# Designing a nanobody against a blue (type 1) copper domain-containing protein

Target, a blue (type 1) copper domain-containing protein: MYATYRITILAGVIALGMTSQASWAEQTDNATLLSDSIQLGTHTVKAGRITLEVKNAADNNMEHELVVLKTDLSDDALPVSKGQVLERRLNKIGEVEDIAPGKSKRVSFKLAPGHYALICNKAGHYAAGMHTVLVVTP

Starting nanobody, numbered sequentially along the chain: EVQLVESGGGLVQAGGSLRLSCAASGSTYPPYVSRWYRQAPGKQRELVASITFSGRTKYVDSVKGRFTISRDNAENTLYLQMNSLKPEDTAVYYCWDGRLGGDYYEYWGQGTQVTVSS

Backbone model:
């Protein structure tokens, strides 16, 4: 009976490589939409897939939205006309629309490193303070 | 046809106080957001303070702790209490409303002069 050579030892190494990829791939943050602010659970995340849980706090009877913009501009200094941010002049990553009072929506974005402004762009809502910053690190 | 009229400006010595008022007419509803701006000679108009429908306030750093924005909805009047005034606070002060009815409209007052002498 011949000596058992373990040439298949390399198969166990392949299985170890898959566990590390799953651990950093997903982050979740909360965004609470108020009539005059946007409150984030955290303002800094690592680059990759970010899931936002977006909740309309129902502090008034208004629908809200969340628009994700990649920009180096301050979130309070975006270009505005008639109470709305001029999204066409900016790098819009995506949005979550029509969040009724007291309702939540869950959305995921793949975010590259950089600075982001998060806004509600219903007329007058940005001017009232519905904007905040998210910083995405490498 | 909302009209905003400021009052309460004037000449005051450094360290003194003034209270600005902005009376609104032509609407029975409070604004969604109100602000005070100021413009010094040769400078751009700058935000001083804001107050929202829910009563949340924001101030430019140079006036924090010295100025207080408030609104009396029953009197349809916006206020700016200005304490510990400095010569660099000298400007024309404007009130501003963002109002949301069917559409969104912005309204400006005509301004009131504040002069702070040393």
């Amino acid at each position: 009976m011949y000596a058992t050579y373990r040439i298949t030892i390399l198969a166990g190494v392949i299985a170890l490589g898959m566990t590390s990829q799953a651990s950093w791939a997903e982050q979740t943050d909360n965004a609470t939409l108020l009539s005059d602010s946007i409150q984030l659970g955290t303002h800094t995340v690592k680059a990759g897939r970010i899931t936002l849980e977006v909740k309309n706090a129902a502090d008034n009877n208004m629908e809200h939205e969340l628009v994700v913009l990649k920009t180096d501009l301050s979130d309070d200094a975006l270009p505005v006309s008639k109470g709305q941010v001029l999204e066409r002049r900016l790098n819009k990553i995506g949005e979550v629309e029509d969040i009724a009072p007291g309702k939540s929506k869950r959305v995921s974005f793949k975010l590259a490193p950089g600075h982001y402004a998060l806004i509600c762009n219903k007329a007058g809502h940005y001017a009232a303070g519905m904007h905040t910053v998210l910083v995405v690190t490498p | 046809e909302v009209q905003l009229v400021e009052s309460g400006g004037g000449l005051v010595q450094a360290g003194g106080s003034l209270r600005l008022s902005c009376a609104a007419s032509g609407s029975t509803y409070p604004p969604y957001v109100s602000r005070w701006y100021r413009q010094a000679p040769g400078k751009q108009r700058e935000l001083v303070a804001s107050i929202t429908f829910s009563g949340r306030t924001k101030y430019v750093d140079s006036v924090k702790g010295r100025f207080t924005i408030s609104r009396d909805n029953a009197e349809n009047t916006l206020y700016l209490q200005m304490n510990s005034l400095k010569p660099e606070d000298t400007a024309v002060y404007y009130c501003w409303d963002g109002r949301l009815g069917g559409d969104y409209y912005e309204y400006w007052g005509q301004g009131t002069q504040v002069t702070v002498s040393s």

All structures and binding effects here were computed, not measured.

## Step 1: L100I

The binder's Leu100, in CDR3, rested against Met62 in a target loop. Applied to this binder, L100I was predicted to be detrimental to binding, so the starting design stood. Ile100 still reached Met62, and the binder's Thr52 picked up target Ala128. Isoleucine branches closer to the backbone than leucine, but the contacts did not explain the decline.

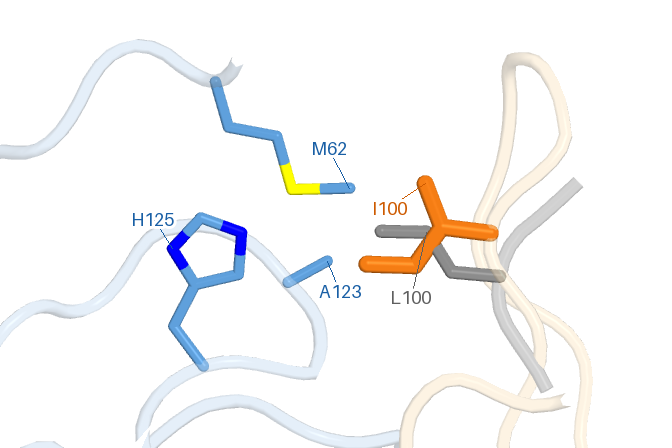
L100I beside target Met62, Ala123 and His125, with the old side chain gray, the new one orange and target residues blue. In every panel, a dashed line is a polar contact in that particular model; some don't hold up in repeat predictions, and the text doesn't count them.

## Step 2: P30D, P31T, F53V

The binder's Pro30 and Pro31 (CDR1) and Phe53 (CDR2) had no lasting contact with the target. In silico, this variant's affinity declined sharply, and it was dropped. The model could not place it reliably. Prolines restrict the backbone, so removing both may have loosened CDR1, although no substitution was tested alone.

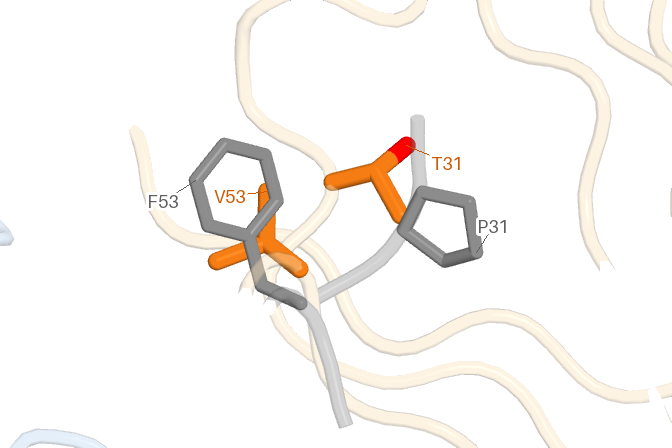
F53V and P31T, with no target residue near enough to be drawn.

## Step 3: S54R, Y104P

The binder's Ser54 (CDR2) hydrogen-bonded to target Asp36, while Tyr104 (CDR3) lay against target Lys82, Gly83, Ala123 and Gly124. For the binder carrying S54R and Y104P, predicted association was strongly disfavored, and the starting design remained the best. No dependable binding mode emerged. Proline offers little of an aromatic ring's surface and could bend CDR3, making it a plausible but unproven cause.

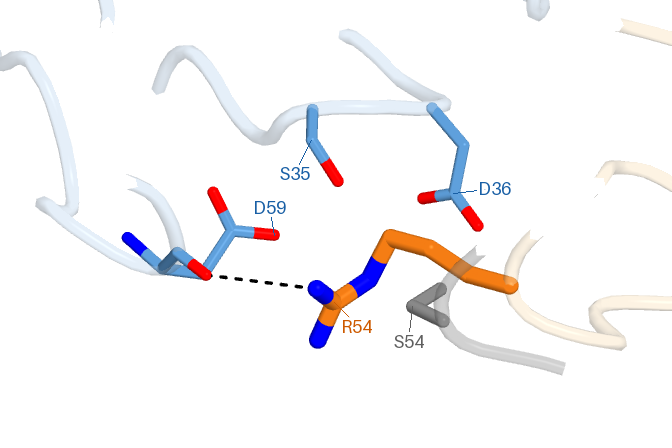
S54R near target Ser35, Asp36 and Asp59.

## Step 4: T52R, R56A

Both CDR2 residues pressed against target Asp36, Thr52 with a hydrogen bond and Arg56 with a salt bridge. In this model, T52R and R56A appeared to leave the binder much worse at binding, and neither was kept. Its position on the target became uncertain. Alanine cannot pair with a carboxylate, and arginine may have been too long for threonine's place.

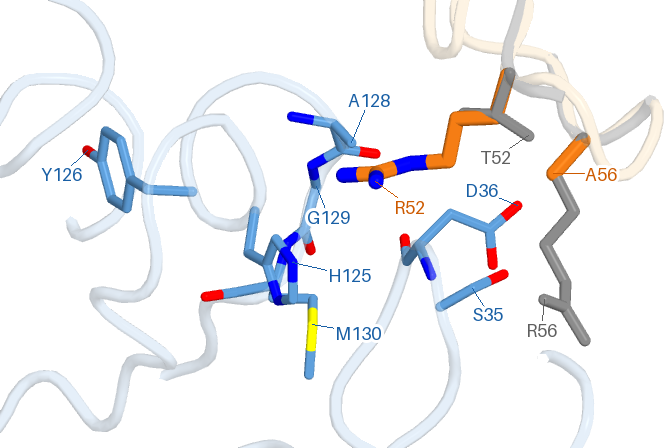
T52R and R56A overlaid on the earlier pose, near target Ser35, Asp36, His125, Tyr126 and Ala128 through Met130.

## Step 5: F53V, S54R, L100I

The binder's Phe53 had no stable partner, Ser54 hydrogen-bonded to target Asp36, and Leu100 touched target Met62. Together, these substitutions were predicted to benefit binding, and the variant became the best design so far.

Arg54 formed salt bridges with target Asp36 and Asp59, Ile100 reached Gly124 as well as Met62, and Val53 grazed Ser35. The binder's Arg56 lost its salt bridge to Asp36, while Tyr32 left Gly124 and hydrogen-bonded to Asn60. A long cation spanning both acidic loop residues was an attractive explanation, though not an isolated one. Each substitution had already appeared in a losing variant, so context evidently mattered.

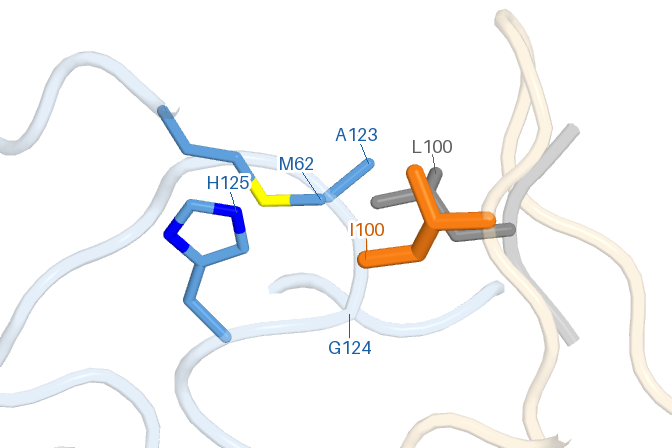
L100I beside target Met62, Ala123, Gly124 and His125.

## Step 6: Y104F

The binder's Tyr104 covered target Lys82, Gly83, Ala123 and Gly124. In silico, the Y104F variant's affinity improved over the best design so far, and it was carried forward. The ring gave up Lys82 and gained Ala127 on a target helix, while the binder's Tyr32 lost its bond to Asn60. Glycine and alanine leave a shallow surface with no polar side chains, which may have suited a ring without a hydroxyl in this design.

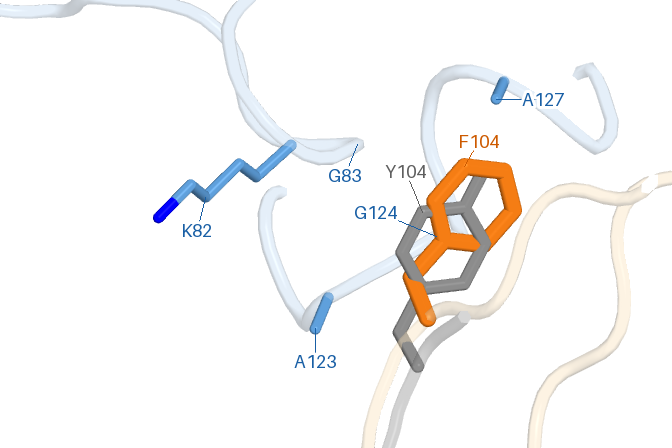
Y104F among target Lys82, Gly83, Ala123, Gly124 and Ala127.

## Step 7: Y32N, V33L, T52D

The binder's Tyr32 and Val33, in CDR1, touched target Met62 and Ala128 respectively, and Thr52 hydrogen-bonded to target Asp36. For the binder carrying Y32N, V33L and T52D, modelled association was heavily disfavored, and the variant was discarded. No trustworthy complex was found. Asp52 would put a negative charge beside Asp36, so repulsion was a likely contributor, though the CDR1 changes could also have mattered.

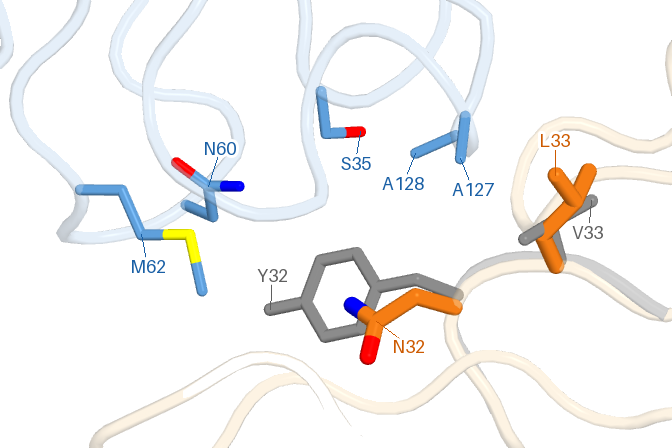
Y32N and V33L overlaid on the earlier pose, near target Ser35, Asn60, Met62, Ala127 and Ala128.

## Step 8: R54Y

The binder's Arg54 bridged target Asp36 and Asp59. In this model, R54Y appeared to leave the binder far worse at binding, so arginine stayed.

Tyr54 lay against target Ser35 and Asn60, hydrogen-bonding to the latter, and the binder shifted. Its Phe104 gained Lys82, but Ile100 lost Met62, and Arg56 lost both Ser37 and its hydrogen bond to the Asp36 backbone. This single substitution suggested that the positive charge at 54 helped anchor the whole interface.

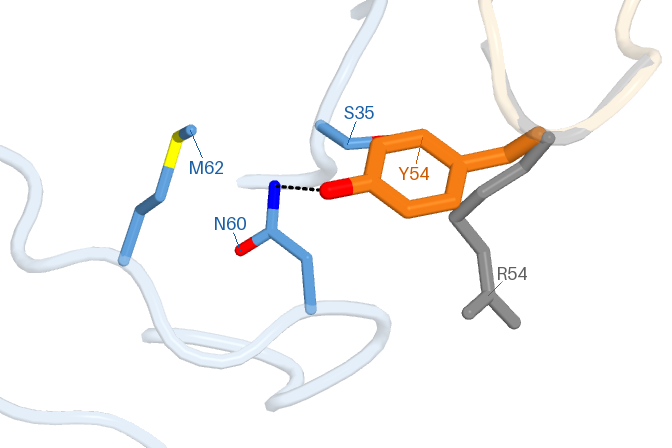
R54Y near target Ser35, Asn60 and Met62, with the old binder overlaid on the new pose.

## Step 9: R54S, I100L, F104Y

The binder's Arg54 paired with the target aspartates, Ile100 touched target Met62 and Gly124, and Phe104 covered the patch from Gly83 across to Ala127. Restoring the starting residues was predicted to be detrimental to binding, and the best design so far was unchanged.

Ser54 only hydrogen-bonded to Asp36, Leu100 lost Gly124, and Tyr104 traded Ala127 for Lys82. The binder's Arg56 left Ser37, while Tyr32 regained Gly124, His125 and the Ser35 backbone. Those gains apparently did not offset the losses, notably the salt bridges.

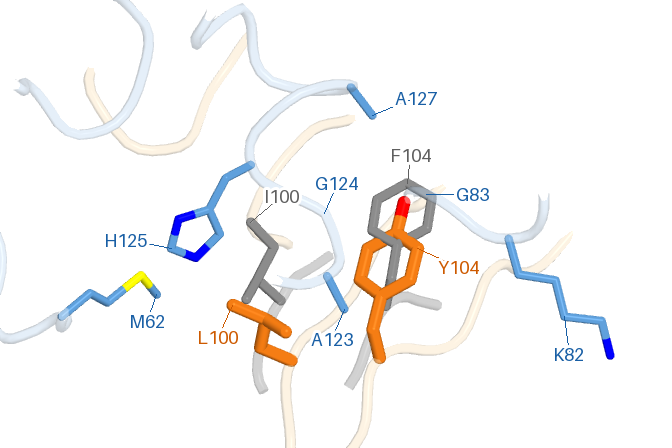
F104Y and I100L near target Met62, Lys82, Gly83, Ala123, Gly124, His125 and Ala127.

## Step 10: V33I, R54W, G55D

The binder's Val33 touched target Ala128, Arg54 held Asp36 and Asp59, and Gly55 (CDR2) brushed Asp36. In silico, this variant's affinity fell steeply, and it was set aside. The model settled on no clear arrangement. Removing a cation and adding an anion beside an acidic patch probably hurt, but the three effects could not be separated.

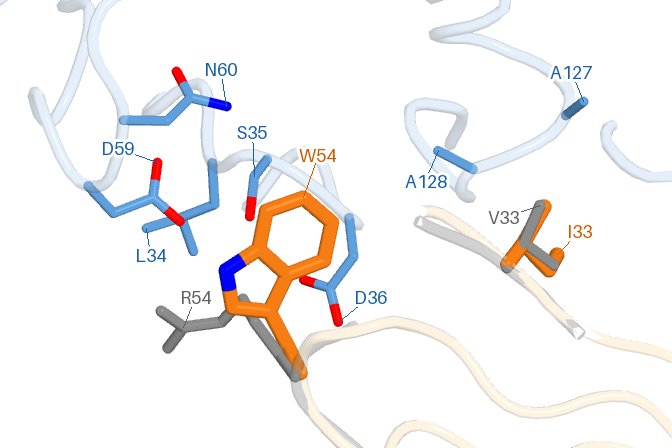
R54W and V33I overlaid on the earlier pose, near target Leu34, Ser35, Asp36, Asp59, Asn60, Ala127 and Ala128.

## Step 11: R54S, I100L

The binder's Arg54 was salt-bridged to target Asp36 and Asp59, and Ile100 sat on target Met62 and Gly124. For the binder carrying R54S and I100L, computed association was strongly disfavored, so both were rejected.

Contacts at 54, 100, 32 and 56 changed as in step 9, again pointing to the lost salt bridges. Yet the decline was larger, although this variant differed only in keeping Phe104. The contacts did not explain that, and phenylalanine's advantage may have depended on Arg54, Ile100 or both.

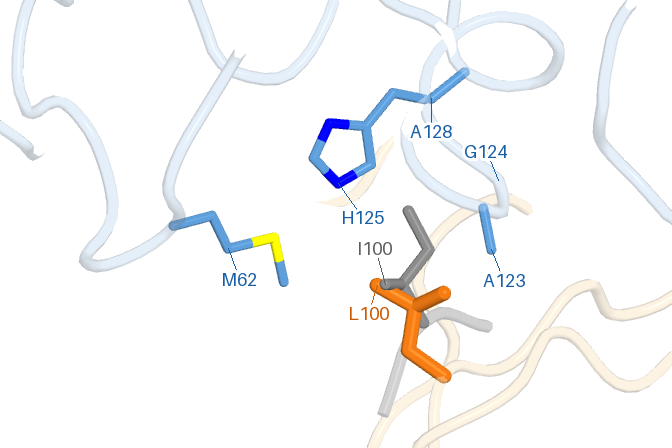
I100L near target Met62, Ala123, Gly124, His125 and Ala128.

## Step 12: Y32A, D103Q

The binder's Tyr32 leaned on target Met62, and Asp103 (CDR3) made only glancing contact with target Ala123. In this model, Y32A and D103Q appeared to leave the binder better at binding, giving a new best design so far.

Ala32 just reached Ala128, and Gln103 had no consistent partner, so new contacts did not account for the gain. Removing a bulky ring or a negative charge might have helped. Either way, Tyr32 was dispensable here.

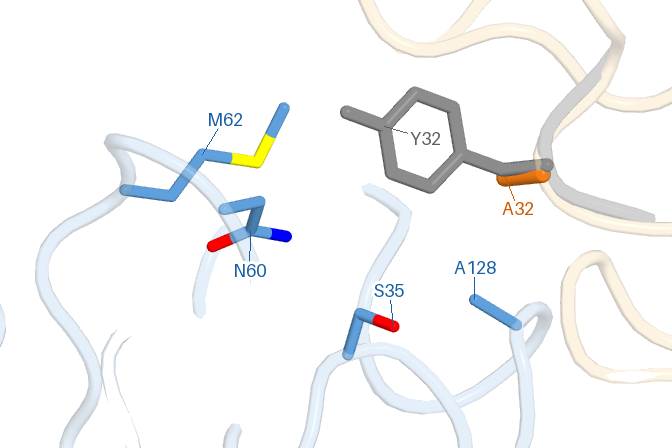
Y32A near target Ser35, Asn60, Met62 and Ala128.

## Step 13: R54T, I100S

The binder's Arg54 engaged target Asp36 and Asp59, while Ile100 nestled against target Met62 and Gly124. Applied to this binder, R54T and I100S were predicted to be highly detrimental to binding, and neither was retained. The variant could not be docked with confidence. Small hydroxyl side chains probably replaced neither the charge pairing nor the hydrophobic cover.

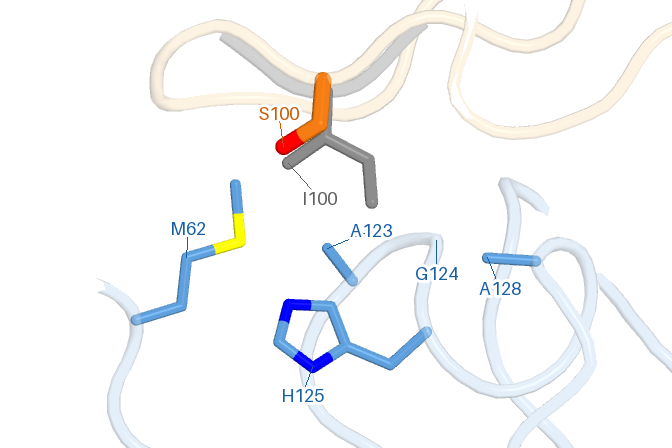
I100S overlaid on the earlier pose, near target Met62, Ala123, Gly124, His125 and Ala128.

## Step 14: I100K, F104V

In CDR3, Ile100 covered target Met62 and Gly124, and Phe104 covered target Gly83, Ala123, Gly124 and Ala127. In silico, this variant's affinity dropped far below that of the best design so far, which was kept. No convincing pose resulted. Lysine would bring a charge onto a largely nonpolar surface, and valine would span less than a ring, so either could have been responsible.

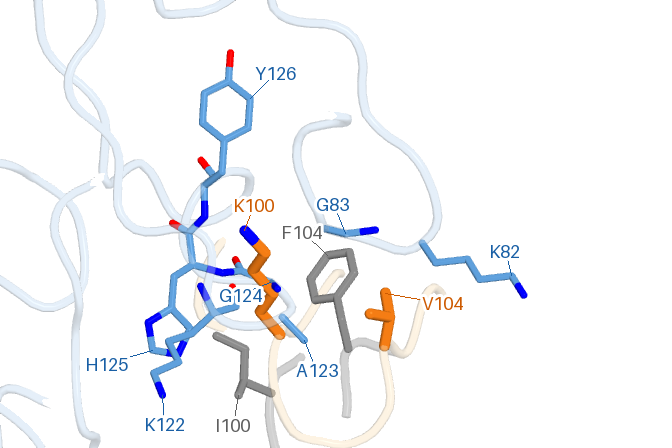
F104V and I100K overlaid on the earlier pose, near target Lys82, Gly83 and Lys122 through Tyr126.

## Step 15: V33I

The binder's Val33 rested on Ala127 and Ala128 in the target helix. For the binder carrying V33I, predicted association was about on par with the best design so far, and valine was retained. Ile33 touched the same alanines, and the binder's Phe104 added target Lys82. The extra carbon seemed to be tolerated without helping, which made V33I an unlikely sole cause of the result in step 10.

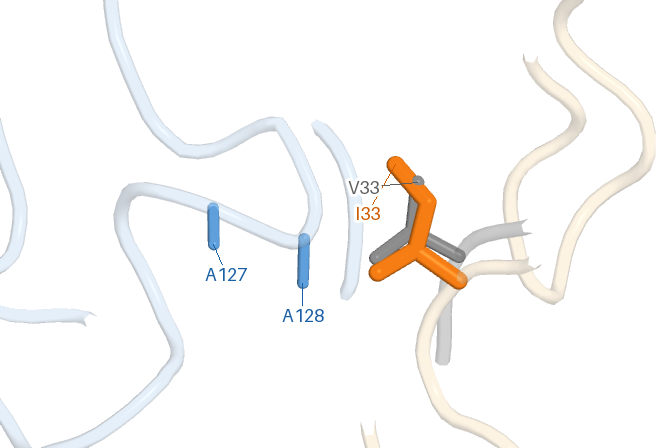
V33I against target Ala127 and Ala128.

## Step 16: R35D, R56Y

The binder's Arg35 (CDR1) skimmed target Ala127. Its Arg56 hydrogen-bonded to the backbone of target Asp36 and lay along Asp36 and Ser37. In this model, R35D and R56Y appeared to leave the binder much worse at binding, so both arginines stayed. The predicted complex was too uncertain to read. Losing Arg56's contacts, or making the binder more negative near an acidic surface, could have explained this.

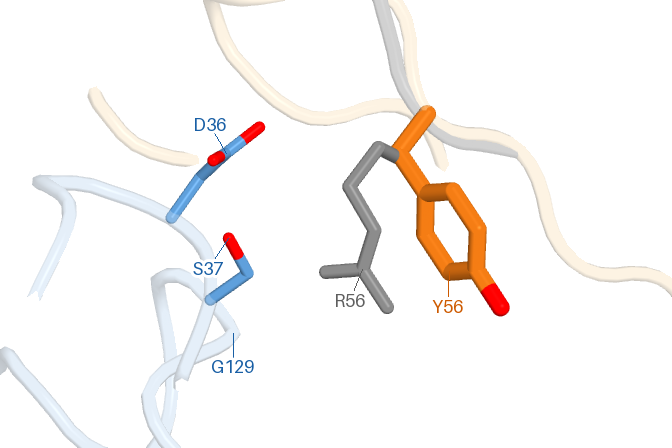
R56Y overlaid on the earlier pose, near target Asp36, Ser37 and Gly129.

## Step 17: P30D, F104Y, Y105R

The binder's Phe104 sat on target Gly83, Ala123, Gly124 and Ala127, whereas Pro30 and Tyr105 (CDR3) had no regular partners. These substitutions were predicted to be detrimental to binding and were not adopted. Asp30 and Arg105 found no partners either, and Tyr104 again exchanged Ala127 for Lys82. This agreed with step 6, although indirect effects of the other changes remained possible.

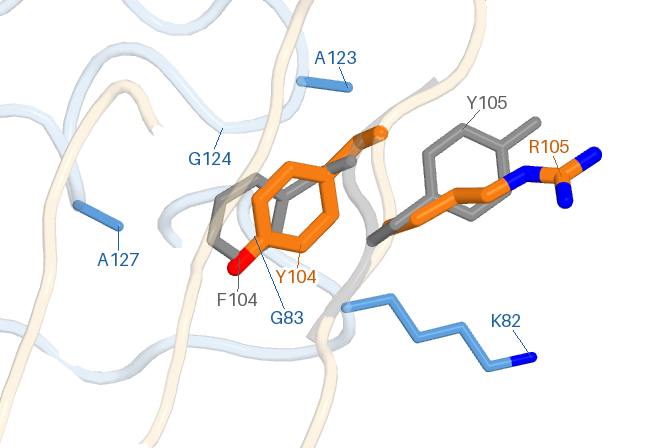
F104Y and Y105R near target Lys82, Gly83, Ala123, Gly124 and Ala127.

## The overall best design

The best design came from step 12 and carried Y32A, F53V, S54R, L100I, D103Q and Y104F. It was predicted to bind far better than the starting nanobody, with a confidently modelled interface.

Its sequence: EVQLVESGGGLVQAGGSLRLSCAASGSTYPPAVSRWYRQAPGKQRELVASITVRGRTKYVDSVKGRFTISRDNAENTLYLQMNSLKPEDTAVYYCWDGRIGGQFYEYWGQGTQVTVSS

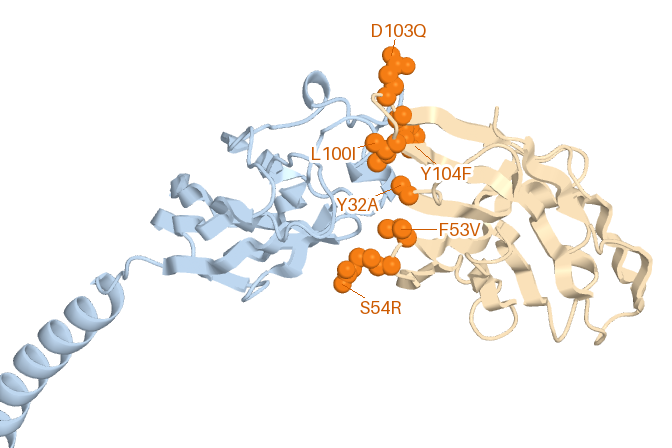
The whole final complex, with the target pale blue, the binder pale orange and side chains that differ from the start shown as orange spheres.

## What this target wants from a binder

At the target's acidic patch, the predictions favored a positively charged CDR2. The binder's Arg54 had the clearest support, bridging target Asp36 and Asp59. Beside it, the small hydroxyl side chain of Thr52 bonded to Asp36, and Arg56 held that residue's backbone. The binder's Lys58 also formed a salt bridge with target Asp76, although it was never varied.

On the neighboring surface, the predictions favored nonpolar side chains. Position 100 suited an aliphatic residue against target Met62 and Gly124, with isoleucine succeeding only in combination with the CDR2 changes. Position 104 suited an aromatic ring over target Gly83, Ala123, Gly124 and Ala127, preferably phenylalanine once Arg54 and Ile100 were present. Valine or isoleucine served at 33 against the helical alanines, and position 32 needed no ring.

The predictions argued against giving up Arg54. They also disfavored acidic residues near target Asp36, replacing the binder's Thr52 or Arg56, polar or charged residues at 100, and losing the ring at 104. These latter warnings were less certain, because each came from variants with several substitutions.